Our target is a thiol-disulfide isomerase, or thioredoxin, from Parapedobacter.

Here is its sequence: MKFVQILIFSAFFMQLALGQEAPAVSKTEFSEAALHQPLFGLDGQQATAGSILEASKGKTVLLYIWATWCPDCLKGFPELYAFQKANPDVRVVYFSLDREEQRWQEGIRKFKLEGEHYWFKTDWKNDFTDAIDLNWIPRYLIISPDGKIAKYYAVKADDPELQQAVDALR

And here is the starting minibinder: VRFFEYLTREDYWDAFLEMFDFLEEHAEEFLANDEGKRVAENYMRAYRKAYSAGGTAEDEERYFEAMKPLHAYVDKIKAAQ

Predicted structure:
Amino acid sequence: MKFVQILIFSAFFMQLALGQEAPAVSKTEFSEAALHQPLFGLDGQQATAGSILEASKGKTVLLYIWATWCPDCLKGFPELYAFQKANPDVRVVYFSLDREEQRWQEGIRKFKLEGEHYWFKTDWKNDFTDAIDLNWIPRYLIISPDGKIAKYYAVKADDPELQQAVDALR
Amino acid sequence: VRFFEYLTREDYWDAFLEMFDFLEEHAEEFLANDEGKRVAENYMRAYRKAYSAGGTAEDEERYFEAMKPLHAYVDKIKAAQ
């Protein structure tokens, strides 16, 4: 039960646990490269991050970057459910980093994920994930009704700054 | 120790979450034993390779193979309890 053993455990059993850090500079807008990133809906139709966010204009958005292979993502769903229940006026949008469409769709069904679902159909690195300095999933952003980034970085659905950002936008 | 040999997609996630919870709850046992430490380190290395920038579908297959020795070791620990 030494402090060093706890740190080693975190590094071994949670990917990036010791390397997880908020980006040095927060962003308030999406780059054009990010907005042009293709994503695919559950019906297989292609959209872009820009078209998805434009369709959400007028509403506060919780954007959730996740994957079914991410244990921390799956273990965090109870807190996400609580957030959705407390904030029925917030649109929840999911961008998945799953490699296989069927695993992605089955994960949505298994965990009963309510909201708008999209799939990158890429590995980790793409124009959107680069633009948000993605270094860890789960990753949450709050997007204002005018499409700006109100909360740039959070890794837990119960992070009080997520609720604070939502409340500030009401 | 057949979690990944018996897969519907739903059974896969139940087994996956159970394994991850077990590793977190028994981390000291893994770190104190050379066999357990080696098995856990190989699992985590394969995980990081598959699910970081540059990871491939082949890396994901290697990750699933690395879970087999981990499951066998976990079953050994559970049987001793």

Every structure and every effect we discuss comes from a computed model of the interface, and none is measured.

In round one, we mutate binder tyrosine 47 to methionine and tyrosine 51 to isoleucine. Both rings rest on target Trp69, and Tyr47 also meets target Pro71. As a result of these mutations, predicted affinity decreases. No reliable pose emerges, so we can only suspect that the replacements cover this patch less well. The starting design remains the running best.

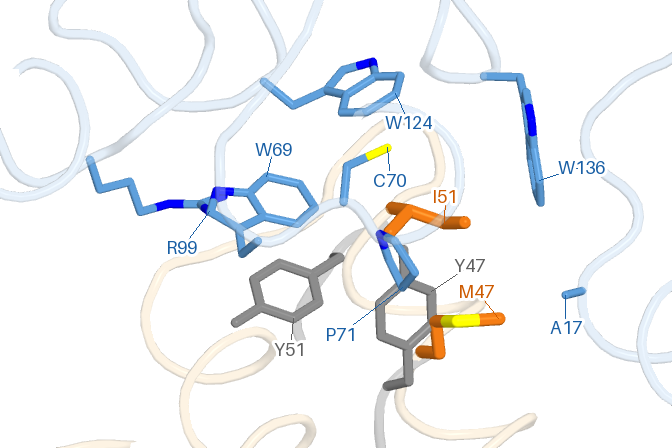
Binder tyrosine 47 to methionine and tyrosine 51 to isoleucine, with old side chains gray, new ones orange, and target residues, including Trp69 and Pro71, blue. Throughout, dashed lines are the polar contacts of just the one model drawn; the description keeps to bonds found in a majority of the models.

Round two takes arginine 9 to tyrosine, leucine 23 to histidine and glutamate 24 to leucine. Arg9 has no regular partner, Leu23 touches target Phe13, and Glu24 touches target Phe9 while pairing with target Lys75. What this does to predicted binding is weaken it. The pose is uncertain, though losing a salt bridge and making a greasy contact polar could both hurt.

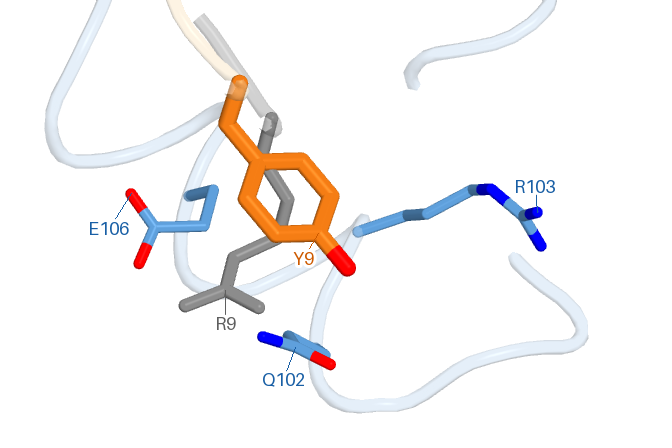
Binder arginine 9 to tyrosine, near target Gln102, Arg103 and Glu106.

Round three changes aspartate 14 to tryptophan, phenylalanine 16 to serine and lysine 37 to valine. Asp14 pairs with target Lys110, Phe16 lies against target Trp69, Pro71 and Leu74, and Lys37 has no lasting contact. This set likely disfavors complex formation. Without a dependable structure, we cannot assign the blame.

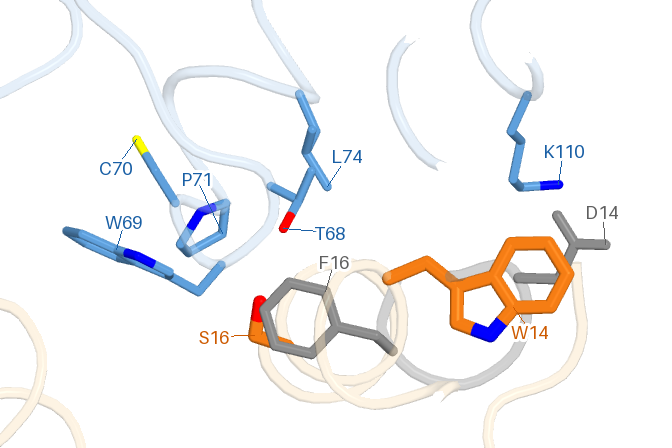
Binder phenylalanine 16 to serine and aspartate 14 to tryptophan, with target Trp69, Pro71, Leu74 and Lys110.

In round four we look at arginine 9 to lysine, in a loop, and leucine 31 to methionine, where the first helix meets target Ile8 and Phe12. The predicted call is little change in binding. Lys9 reaches target Glu106, and Met31 touches target Gln5 and Phe9, apparently an even trade. We keep neither.

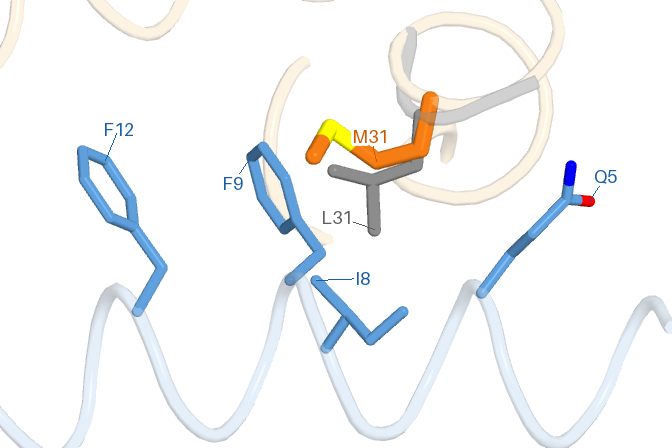
Binder leucine 31 to methionine, among target Gln5, Ile8, Phe9 and Phe12.

Round five brings leucine 23 to lysine and glutamate 60 to lysine. Leu23 sits on target Phe13, while Glu60, in the third helix, grazes target Trp69 and Arg99. As a result of the pair, computed affinity decreases. The binder cannot be placed with confidence, but positive charges may be unwelcome beside a hydrophobic patch and an arginine.

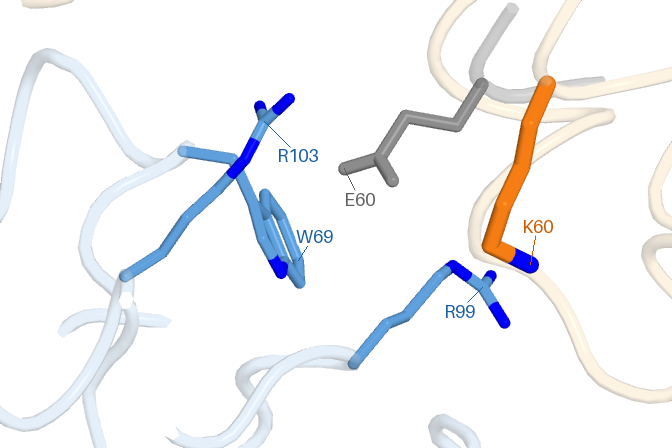
Binder glutamate 60 to lysine, overlaid on the earlier pose beside target Trp69, Arg99 and Arg103.

Round six is glycine 55 to methionine with phenylalanine 64 to leucine. The glycine's backbone hydrogen-bonds to target Arg99, and Phe64 brushes target Arg103. What these do to modelled binding is weaken it. There is no trustworthy pose to inspect; perhaps a long side chain crowds the loop.

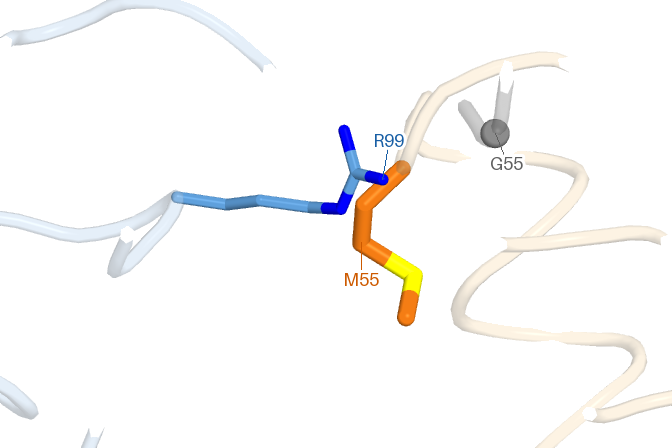
Binder glycine 55 to methionine, overlaid on the earlier pose near target Arg99.

Round seven combines arginine 9 to lysine, phenylalanine 16 to proline and alanine 40 to lysine. Only Phe16 has steady partners, target Trp69, Pro71 and Leu74. The combination likely disfavors complex formation. The pose is unresolved, but proline is a natural suspect, because it interrupts a helix's backbone hydrogen bonds.

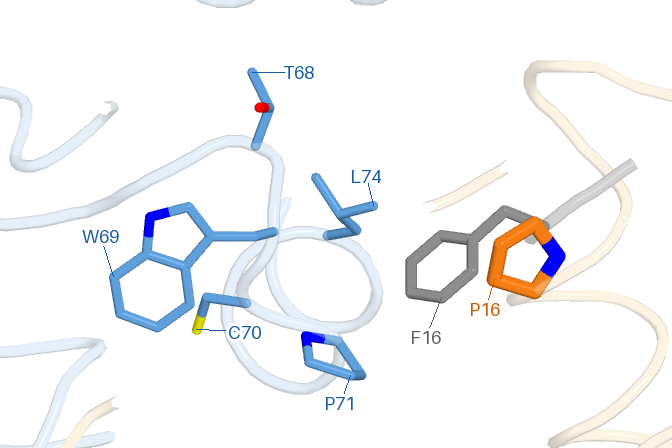
Binder phenylalanine 16 to proline, facing target Trp69, Pro71 and Leu74.

In round eight, still on the starting design, we look at leucine 31 to alanine and alanine 50 to leucine. Leu31 contacts target Ile8 and Phe12, and the backbone of Ala50 bonds to target Arg99. The predicted call is enhanced binding, and this becomes the running best. Ala31 settles against target Phe9. Leu50 keeps the backbone bond and adds packing against target Trp69 and Arg99, while its neighbor Tyr51 gains target Trp124, Trp136 and Ile137. Fuller packing along the second helix may explain the gain, though we cannot separate the two mutations.

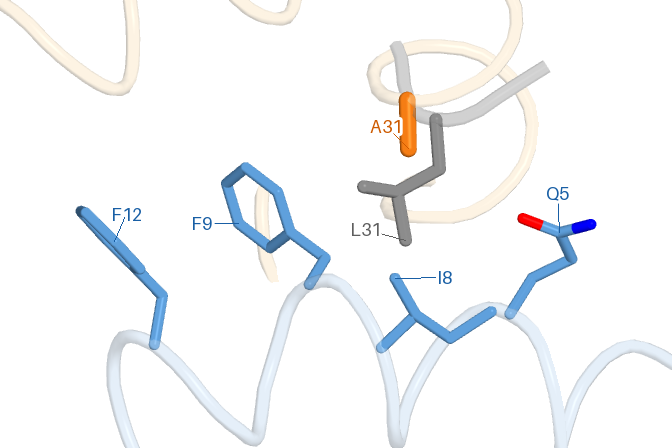
Binder leucine 31 to alanine, with target Gln5, Ile8, Phe9 and Phe12.

Round nine makes one mutation, tyrosine 51 to asparagine, replacing a ring that touches target Trp69, Trp124, Trp136 and Ile137. As a result, predicted affinity increases greatly, and we carry Asn51 forward. It stays against target Trp69 and Trp136 and hydrogen-bonds to the backbone of target Ile137. Binder Tyr47 also gains a hydrogen bond to target Asp72, although Leu50 loses its bond to target Arg99. The likely lesson is that even among tryptophans, a short amide that satisfies a backbone group can be worth more than a large ring.

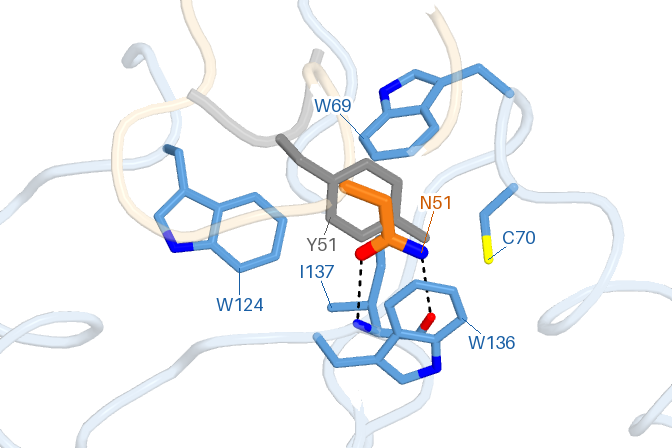
Binder tyrosine 51 to asparagine, among target Trp69, Trp124, Trp136 and Ile137.

Round ten takes alanine 27 to glycine, arginine 48 to glutamate and serine 52 to glycine. Ala27 touches target Phe9 and Phe13, Arg48 touches target Leu16, and Ser52 skims target Trp124 and Asn135. What this does to expected binding is weaken it, so we discard it. Gly27 loses both phenylalanines and Glu48 has no settled contact. Lost packing and the flexibility of two glycines could each contribute.

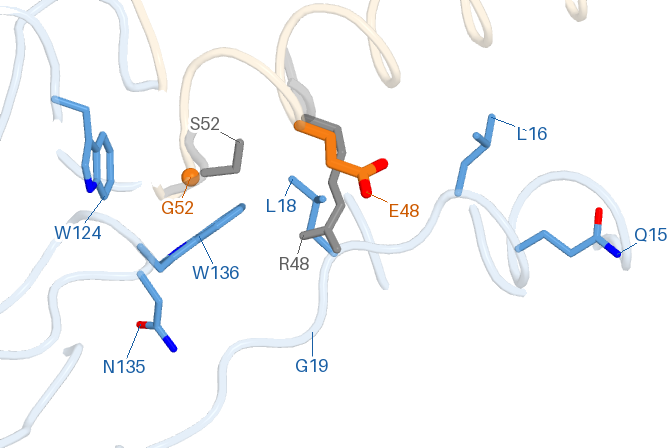
Binder arginine 48 to glutamate and serine 52 to glycine, near target Leu16, Trp124, Asn135 and Trp136.

Round eleven repeats arginine 48 to glutamate, beside target Leu16, now with glycine 55 to serine, where the backbone bonds to target Trp124. This pair likely leaves complex formation about the same, and is not kept. Glu48 holds on to the leucine, and Ser55 retains its bond and adds one to target Arg99. So either glutamate is tolerated at 48 or the serine offsets its cost.

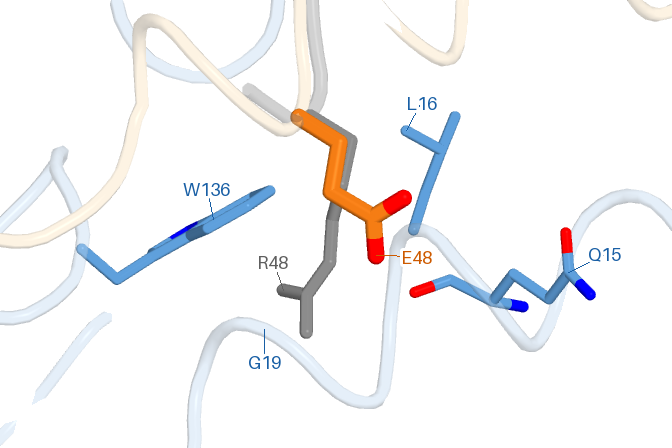
Binder arginine 48 to glutamate, with target Gln15, Leu16 and Trp136.

In round twelve we look at aspartate 14 to glutamine, asparagine 51 to phenylalanine and alanine 53 to leucine. Asp14 pairs with target Lys110, Asn51 bonds to target Ile137, and Ala53 lightly touches target Trp124, Leu134 and Asn135. The predicted call is sharply reduced binding. No convincing pose remains. Phenylalanine cannot make asparagine's side-chain hydrogen bond, which fits round nine, but the other mutations may matter too.

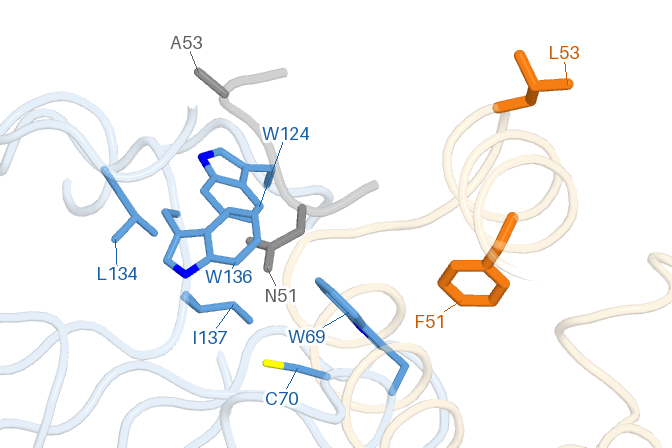
Binder asparagine 51 to phenylalanine and alanine 53 to leucine, overlaid on the earlier pose by target Trp69, Trp124, Trp136 and Ile137.

Round thirteen changes phenylalanine 16 to threonine, tyrosine 47 to arginine and glycine 55 to serine. Phe16 covers target Trp69, Pro71 and Leu74. Tyr47 bonds to target Asp72 and touches target Leu16, Trp69, Pro71 and Trp136, and Gly55 bonds to target Trp124. As a result of all three, predicted affinity increases, giving a new running best. The binder shifts: Arg47 forms a salt bridge with target Asp72, Thr16 keeps target Pro71 and Leu74, and Ser55 adds a side-chain bond to target Trp124. Binder Tyr12 and Trp13 now hydrogen-bond to the target backbone at Trp69 and Thr68, respectively. Together, these polar contacts plausibly outweigh the losses, including binder Asp21's salt bridge to target Lys75.

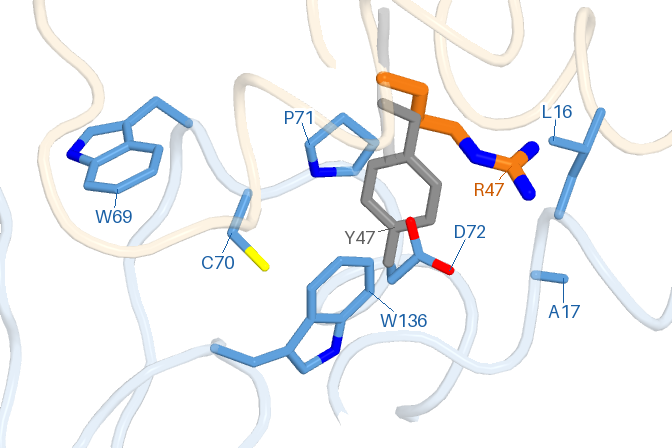
Binder tyrosine 47 to arginine, beside target Trp69, Pro71, Asp72 and Trp136.

Round fourteen is valine 39 to leucine, at a second-helix position with no regular target partner. What it does to predicted binding is leave it much as it is. Leu39 finds no partner either, which probably explains why, and we stay with valine.

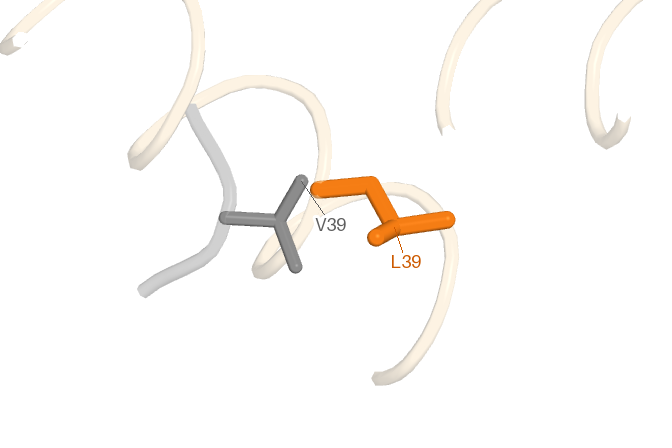
Binder valine 39 to leucine, with no target residue near enough to draw.

Round fifteen pairs arginine 9 to isoleucine with tryptophan 13 to arginine. Arg9 has no stable contact, whereas Trp13 bonds to target Thr68 and lies against target Leu74, Glu106, Gly107, Lys110 and Phe111. The pair likely leaves complex formation roughly unaffected, so the running best stands. Arg13 keeps only target Leu74 and Phe111, but Ile9 moves onto target Thr68, Glu106, Lys110 and Phe111, perhaps standing in for the missing ring.

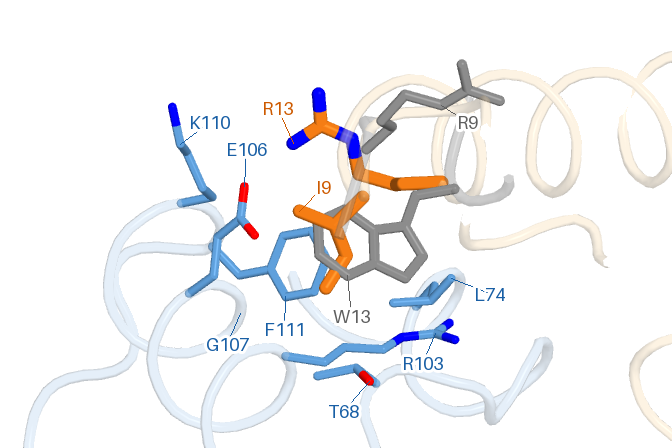
Binder tryptophan 13 to arginine and arginine 9 to isoleucine, with target Thr68, Leu74, Glu106, Lys110 and Phe111.

In round sixteen we look at tryptophan 13 to arginine in that same pocket, now with arginine 48 to glutamate and tyrosine 63 to phenylalanine. Arg48 rests on target Trp136, and Tyr63 on target Pro71. The predicted call is greatly reduced binding. Glu48 and Phe63 keep those partners, but Arg13 touches only target Phe111, and binder Tyr12 and Asp14 lose target Trp69 and Lys110. With no Ile9 to compensate, losing the tryptophan seems the likeliest cause, though it is not tested alone.

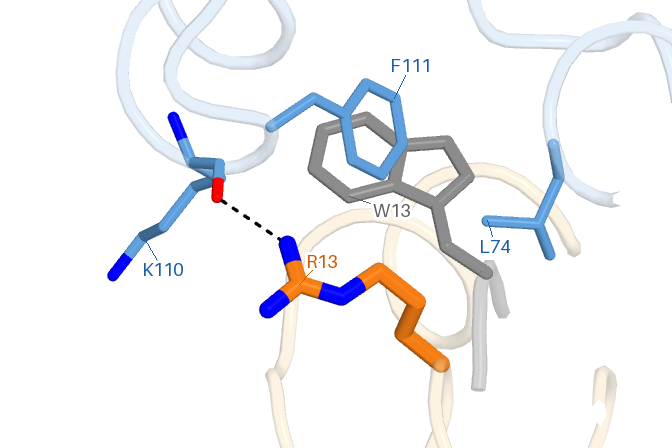
Binder tryptophan 13 to arginine, with the old binder overlaid on the new pose near target Leu74, Lys110 and Phe111.

Round seventeen takes glutamate 5 to aspartate, arginine 9 to isoleucine and glutamate 60 to valine. Only Glu60 is engaged, touching target Trp69 and pairing with target Arg99 and Arg103. With these mutations, predicted affinity holds, and we keep none of them. Val60 stays on the tryptophan and Ile9 reaches target Arg103, so those salt bridges appear dispensable, or at least replaceable.

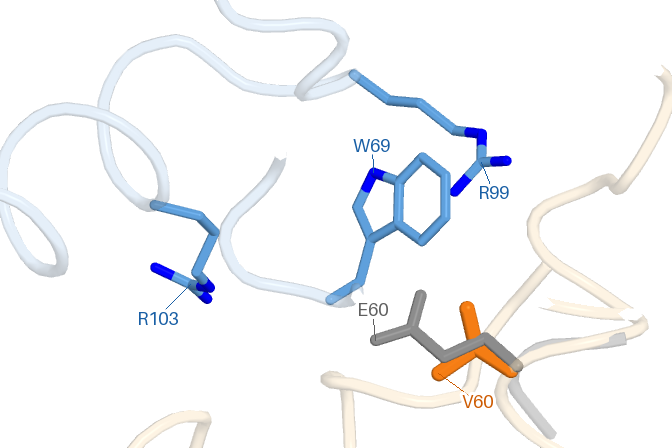
Binder glutamate 60 to valine, facing target Trp69, Arg99 and Arg103.

The best design overall comes from round thirteen. It carries Thr16, Ala31, Arg47, Leu50, Asn51 and Ser55, has a confidently modelled interface, and is predicted to bind far better than the start.

Here is its sequence: VRFFEYLTREDYWDATLEMFDFLEEHAEEFAANDEGKRVAENYMRARRKLNSAGSTAEDEERYFEAMKPLHAYVDKIKAAQ

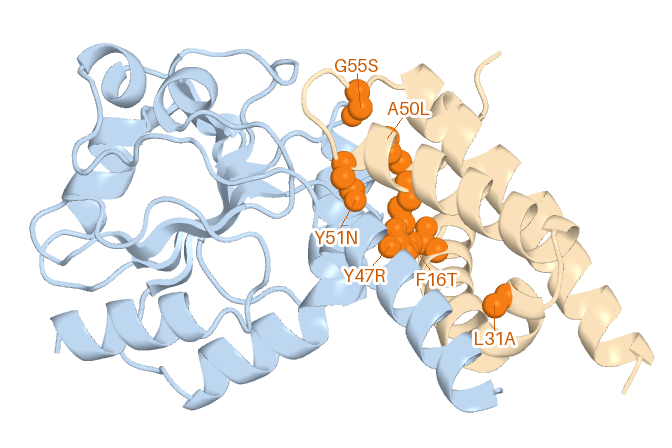
The whole final complex, with the target pale blue, the binder pale orange, and side chains that differ from the start as orange spheres.

So what does this target want? Most clearly, the predictions favor asparagine at binder position 51, a small hydrogen-bonding side chain beside target Asp72, Trp136 and Ile137. With support only from combined mutations, they also favor arginine at 47 against target Asp72, leucine at 50 over target Trp69 and Pro71, and a small residue such as serine at 55 beside target Trp124.

On the binder's first helix, they favor Trp13 filling the pocket by target Leu74 and Phe111, Tyr12 on target Trp69, acidic residues near target Lys110, and nonpolar side chains at 23, 27 and 31 against target Phe9 and Phe13. Position 16 can do without its ring, since threonine serves in the shifted pose.

The predictions disfavor combinations that put proline or serine at 16, polar residues at 23, glycine at 27, purely hydrophobic residues at 51, bulk at 55 or lysine at 60, or that remove Trp13 with nothing to fill its place.